# Designing a minibinder against RimP

The target is ribosome maturation factor RimP from Nitrospina sp.

Target sequence: MSRLTKIVEKNLLPEMVLMNIVEDPHGHLVRVVVDGERPITISETAELIRKIKASEDMMVEYPDGLRIEVTTPGLDQPLEEPFQYRKNRSRMLDIVFEDGEVNPKTVTGKVISANDCCVTVDHDGRELILDYSQIKTAKVKLEFN

Starting binder: DLEAAEIIDKIFEFILNYLNEKLKEAEKKPDTGENKKLIKELKKMIIITELGKYYHSISAYIN

None of these binders has been made or tested; every structure and outcome is a computed prediction.

## Round 1: isoleucine 8 to leucine, glutamate 13 to glutamine, phenylalanine 14 to lysine

Are these swaps in the binder likely to reinforce its interaction with the target?

Result: No, it is predicted to stay about the same. Leu8 only grazes target Ile42, where Ile8 packs, while binder Leu2 gains contact with target Arg50. Positions 13 and 14 make no lasting target contact in either version. The starting design remains the parent, meaning the best design so far.

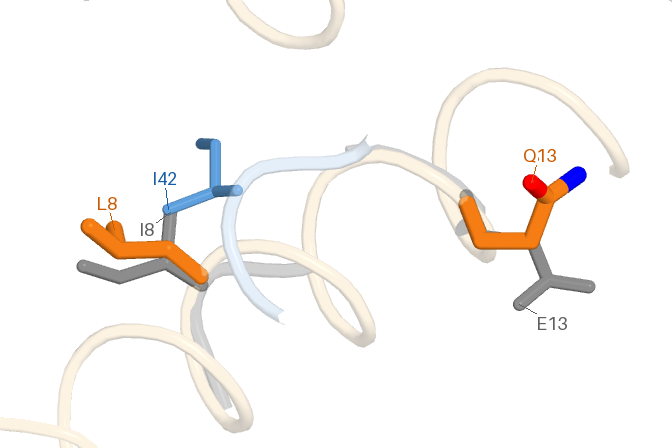
Isoleucine 8 to leucine and glutamate 13 to glutamine with target Ile42; old side chains are gray, new ones orange and target residues blue. Only one of the repeated predictions is pictured each time, with dashes for its possible hydrogen bonds; the text counts only contacts that most of the models share.

## Round 2: serine 57 to glycine, tyrosine 61 to asparagine

How would a binder carrying this pair fare against the target?

Result: Likely on par with the parent, which is kept. Gly57 gives up serine's hydrogen bond to target Glu69. Asn61 trades packing along target Gly65, Leu66 and Arg67 for a hydrogen bond to Arg67, while binder Ser59 loses its own. The changes may offset each other.

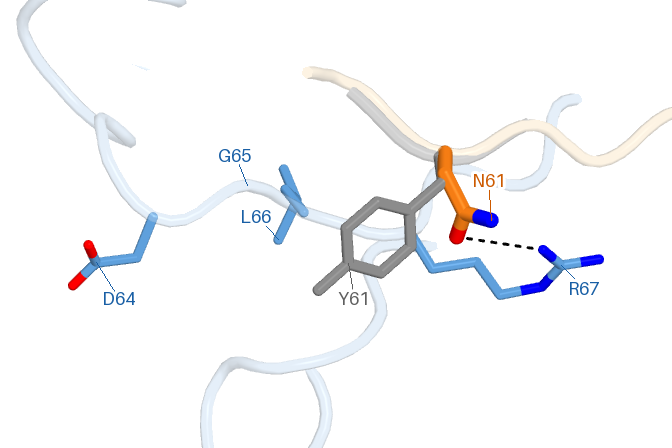
Tyrosine 61 to asparagine beside target Asp64 through Arg67.

## Round 3: phenylalanine 12 to methionine, leucine 51 to arginine

Are these swaps expected to increase affinity?

Result: No; a decrease is expected, and the parent stands. Its Phe12 rests on target Ile42, and its Leu51 on target Leu75 and Leu142. A charged arginine may suit that greasy patch poorly, but the variant cannot be placed reliably, so the cause is uncertain.

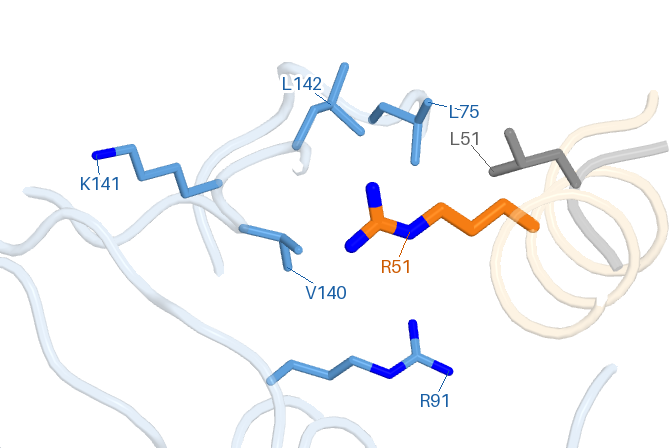
Leucine 51 to arginine with target Leu75, Arg91 and Leu142.

## Round 4: tyrosine 54 to alanine, isoleucine 62 to valine

Does this variant bind worse than the parent?

Result: No, it is predicted to bind better and becomes the parent. Ala54 loses the ring's contact with target Pro39 but keeps the backbone hydrogen bond to target Thr72. Val62 preserves isoleucine's contacts, and binder His56 now reaches target Ile40. Less bulk may help the binder settle, though neither swap can be credited alone.

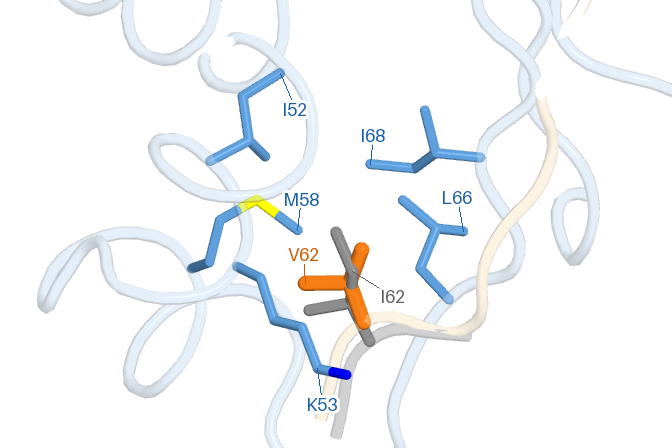
Isoleucine 62 to valine among target Lys53, Met58, Leu66 and Ile68.

## Round 5: alanine 60 to lysine

Is binding gained or reduced with this swap?

Result: Reduced, by prediction, so alanine stays. Lys60 keeps the backbone pairing with target Ile68 and adds contact with target Ile49, perhaps an awkward nonpolar neighbour for a charged residue. Elsewhere, binder Lys40 and Ile47 lose hold of target Asn145 and Phe144, respectively.

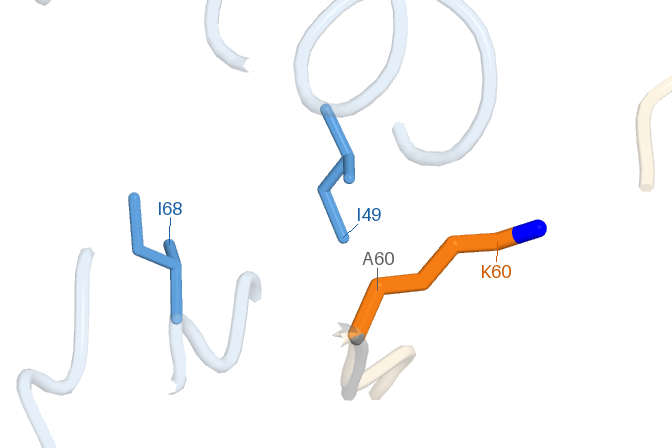
Alanine 60 to lysine near target Ile49 and Ile68.

## Round 6: phenylalanine 12 to proline, lysine 53 to leucine

Is this pair likely to strengthen the interaction?

Result: No, it is predicted to be severely undermined, and both swaps are dropped. In the parent, Phe12 packs against target Ile42, which binder Lys53 merely brushes. The variant has no dependable modelled position. Proline in the middle of the first helix plausibly disrupts it, since proline cannot donate a backbone hydrogen bond.

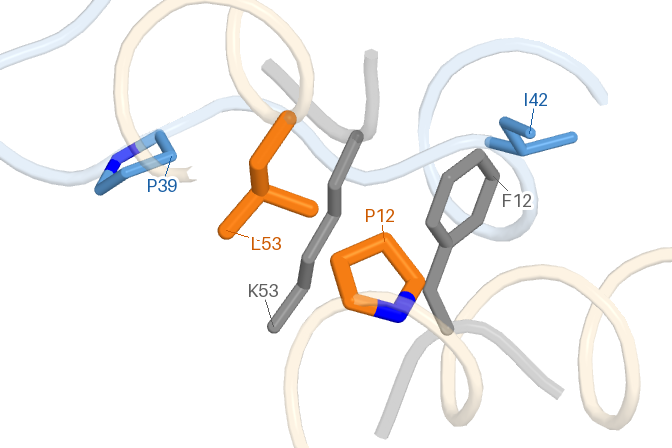
Lysine 53 to leucine and phenylalanine 12 to proline with target Pro39 and Ile42.

## Round 7: histidine 56 to phenylalanine

Were the binder to carry this loop swap, how would it compare?

Result: Likely better than the parent, which it replaces. His56 hydrogen-bonds with target Thr41, Thr45, Thr71 and Thr72, whereas Phe56 only leans on target Ile42. Those local losses do not explain the gain. It may come from the second helix, where binder Lys44 and Ile47 now meet target Leu142, and Ile47 also meets target Arg91.

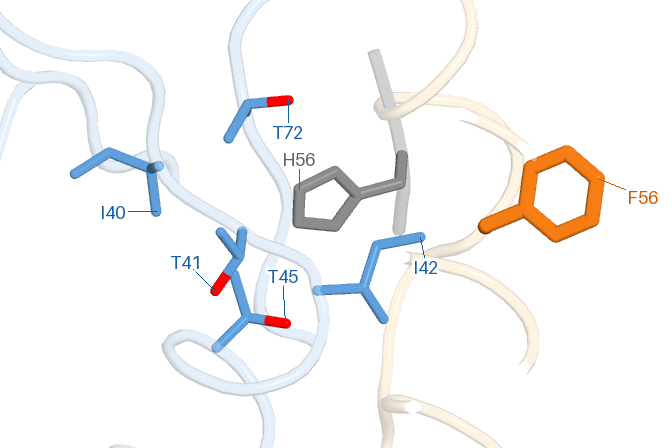
Histidine 56 to phenylalanine among target Thr41, Ile42, Thr45 and Thr72.

## Round 8: isoleucine 8 to leucine, alanine 54 to tyrosine, valine 62 to isoleucine

Should these swaps be expected to raise affinity?

Result: No; a large decrease is expected, so none is kept. Leu8 eases off target Ile42, Tyr54 presses on target Thr72, and Ile62 matches valine's contacts. The second helix loses contacts with target Leu142 and Arg91. Two swaps undo round 4, and bulk at 54 may be shifting that helix.

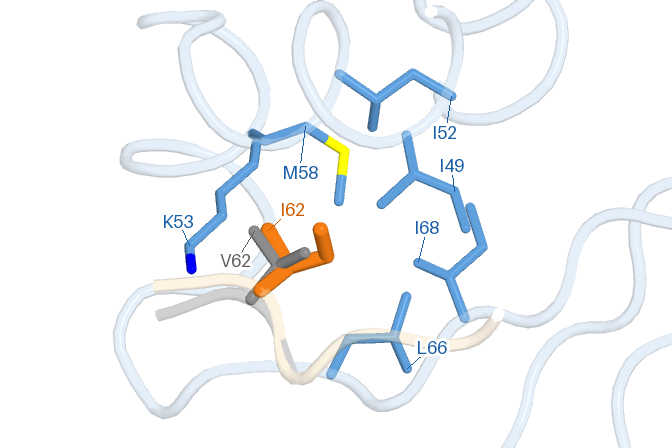
Valine 62 to isoleucine with target Lys53, Met58, Leu66 and Ile68.

## Round 9: isoleucine 47 to leucine

Is the binder worse than its parent after this swap?

Result: Yes, it is predicted to bind worse, and isoleucine stays. Ile47 touches target Arg91, Val140 and Leu142; Leu47 keeps only Leu142, which binder Lys44 and Ile48 both lose. The two side chains are isomers, so the branch point probably matters.

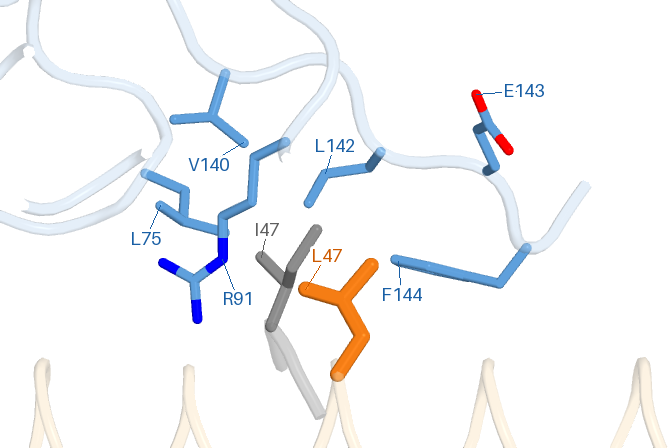
Isoleucine 47 to leucine facing target Arg91, Val140 and Leu142.

## Round 10: lysine 44 to serine, serine 57 to proline, isoleucine 58 to valine

Is binding gained or reduced with this trio?

Result: Gained, as modelled, and all three carry forward. Ser44 retains contact with target Leu142 and Phe144 and adds a hydrogen bond to the backbone of target Glu143. Pro57 loses the hydrogen bond to target Glu69 but may stiffen the loop. Val58 lets go of target Ile42 while staying paired with target Val70. Their contributions cannot be separated.

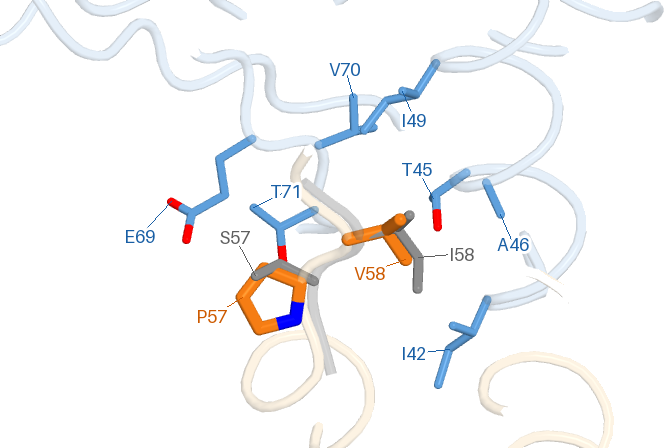
Isoleucine 58 to valine and serine 57 to proline with target Ala46, Ile49, Glu69 and Val70.

## Round 11: leucine 2 to methionine, lysine 37 to arginine, glutamate 50 to arginine

Are these swaps likely to reinforce the interaction?

Result: No, it is predicted to weaken sharply, so the parent holds. Glu50's salt bridge with target Arg91 gives way to two neighbouring positive charges, a plausible cause. Arg37 also loses target Asn145, while Met2 picks up target Ala46 and Glu47.

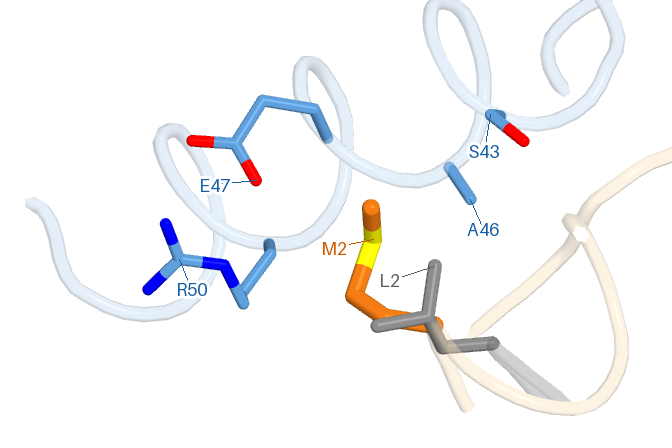
Leucine 2 to methionine near target Ala46, Glu47 and Arg50.

## Round 12: glutamate 41 to aspartate, alanine 54 to arginine

How would the binder fare with this pair?

Result: Likely far worse than the parent, which remains. Asp41 has no stable target contact, and Glu41 has little to lose. Arg54 brings a positive charge close to target Lys87, suggesting repulsion, and binder Ala5 and Ile8 come away from target Ile42.

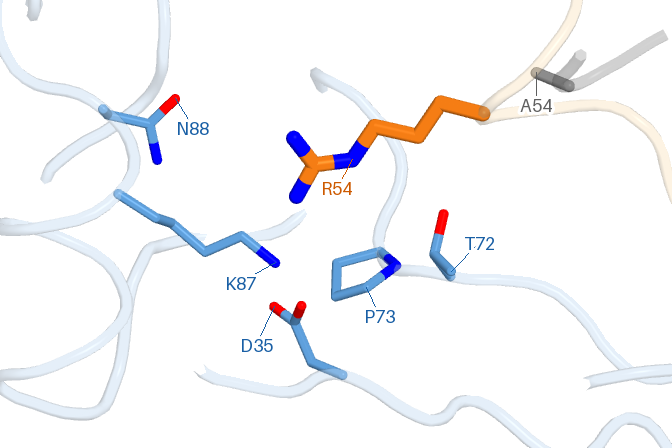
Alanine 54 to arginine near target Thr72 and Lys87, with the old binder overlaid on the new pose.

## Round 13: lysine 40 to glutamate, glutamate 50 to methionine

Is higher affinity expected from these swaps?

Result: No; a steep fall is expected, and both are discarded. Position 40 hardly meets the target either way. Met50 reaches target Leu75 but cannot form the salt bridge with target Arg91, and binder Ser44 loses target Glu143 and Phe144. As in round 11, the missing bridge is a suspect, though not isolated.

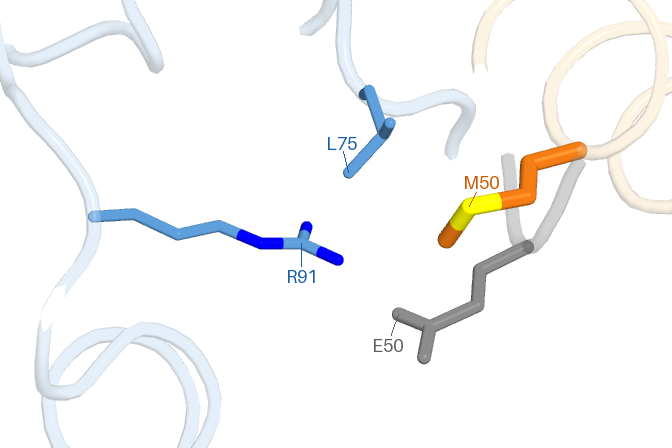
Glutamate 50 to methionine beside target Leu75 and Arg91.

## Round 14: methionine 45 to aspartate, valine 58 to alanine, valine 62 to isoleucine

Do these swaps leave a worse binder than the parent?

Result: No, predicted binding is about the same, and the parent is retained. Asp45 forfeits only a glancing contact with target Phe144. Ala58 and Ile62 keep their nonpolar packing and their backbone pairing with target Val70 and Leu66, which may explain the tolerance.

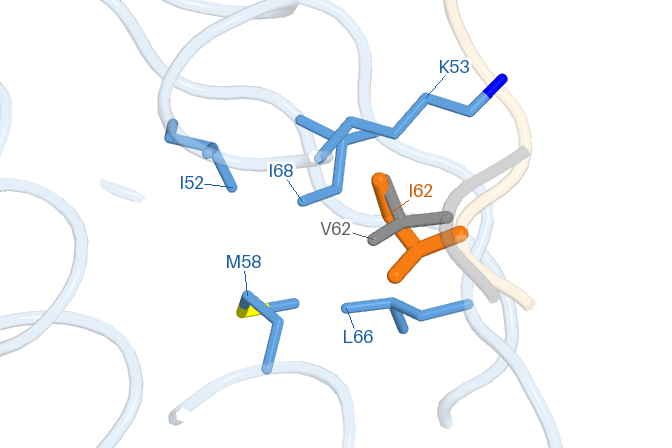
Valine 62 to isoleucine against target Lys53, Met58, Leu66 and Ile68.

## Round 15: valine 58 to tyrosine, valine 62 to serine, asparagine 63 to tyrosine

Is binding gained or reduced by this combination?

Result: Greatly reduced, by prediction, so the parent stays. With no trustworthy placement of the variant, the reasons are conjecture. Tyr58 may crowd target Ala46 and Ile49, and polar Ser62 may suit target Met58 and Ile68 poorly. Tyr63 could forfeit asparagine's hydrogen bonds to the target backbone.

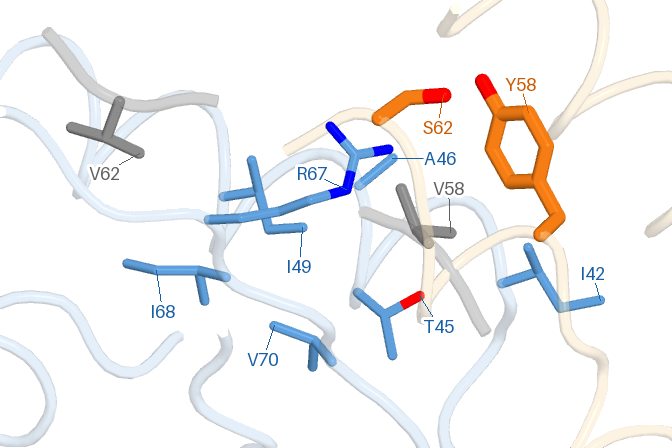
Valine 62 to serine and valine 58 to tyrosine, overlaid on the parent's pose, with target Ala46, Ile49, Ile68 and Val70.

## Round 16: glutamate 6 to proline, glutamate 41 to asparagine

Is this pair likely to reinforce the interaction?

Result: Yes, reinforcement is predicted, making this the parent. Where Glu41 only skims the target, Asn41 packs against target Phe144 and hydrogen-bonds to the backbone of target Asn145. Pro6, like glutamate, just grazes target Ser43. Binder Leu2 gains target Ile49 and Arg50, while binder Phe56 leaves target Ile42. Either swap could be responsible.

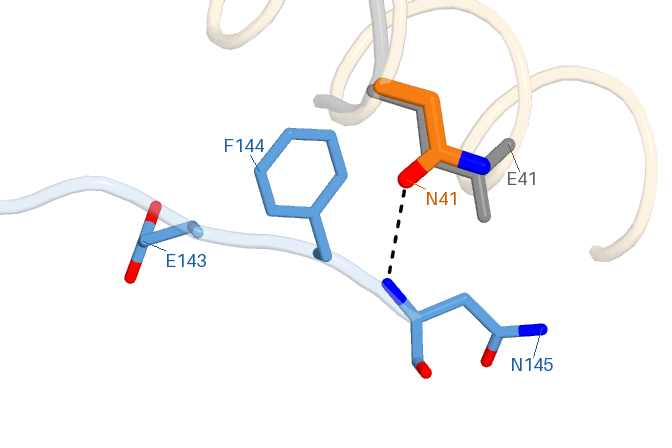
Glutamate 41 to asparagine with target Glu143, Phe144 and Asn145.

## Round 17: isoleucine 47 to leucine

How would the new parent fare with this swap?

Result: Likely worse than without it, so Ile47 is kept. Leu47 holds target Leu142 and gains target Leu75, but again misses target Arg91 and Val140. Binder Asn41 also loses its new contacts. The echo of round 9 suggests a preference for isoleucine's shape.

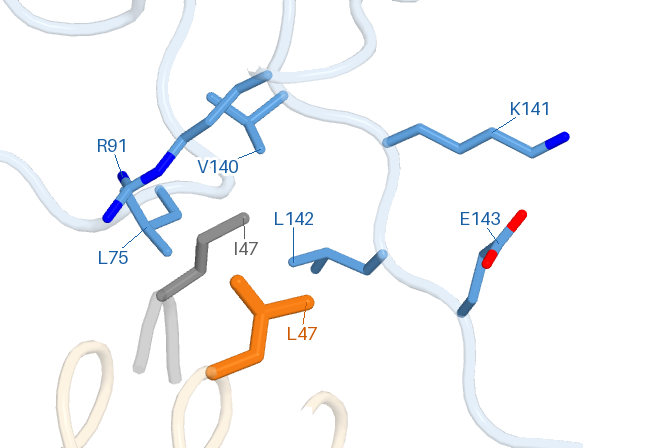
Isoleucine 47 to leucine among target Leu75, Arg91, Val140 and Leu142.

## Which design is best overall?

It is the round 16 design, predicted to bind far better than the start, with a confidently modelled interface.

Final binder: DLEAAPIIDKIFEFILNYLNEKLKEAEKKPDTGENKKLIKNLKSMIIITELGKAYFPVSAYVN

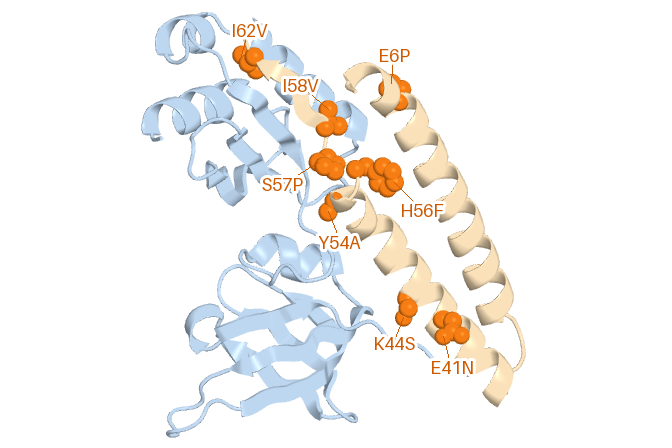
The final complex, with the target pale blue, the binder pale orange and side chains that differ from the start as orange spheres.

## What does RimP want from a binder?

The predictions favor a strand whose positions 58, 60 and 62 pair with the backbone of target Val70, Ile68 and Leu66. Modest nonpolar side chains suit it: valine or alanine at 58, alanine at 60, and valine or perhaps isoleucine at 62. In the preceding loop, phenylalanine is favored over histidine at 56, and proline fits at 57.

On the first helix, nonpolar Ala5, Ile8 and Phe12 cover target Ile42, while binder Asp9 hydrogen-bonds to target Ser43. On the second, the predictions favor Ile47, Ile48 and Leu51 against the target's Leu75, Val140, Leu142 and Phe144, with acidic Glu50 facing target Arg91. The binder's short polar Asn41 and Ser44 hold the backbone of the target's tail, and a small residue appears to suit 54.

Single swaps argue against leucine at 47 and lysine at 60. Combined swaps warn, less directly, against losing the acid at 50, arginine at 51 or 54, proline at 12, and tyrosine at 58 alongside serine at 62.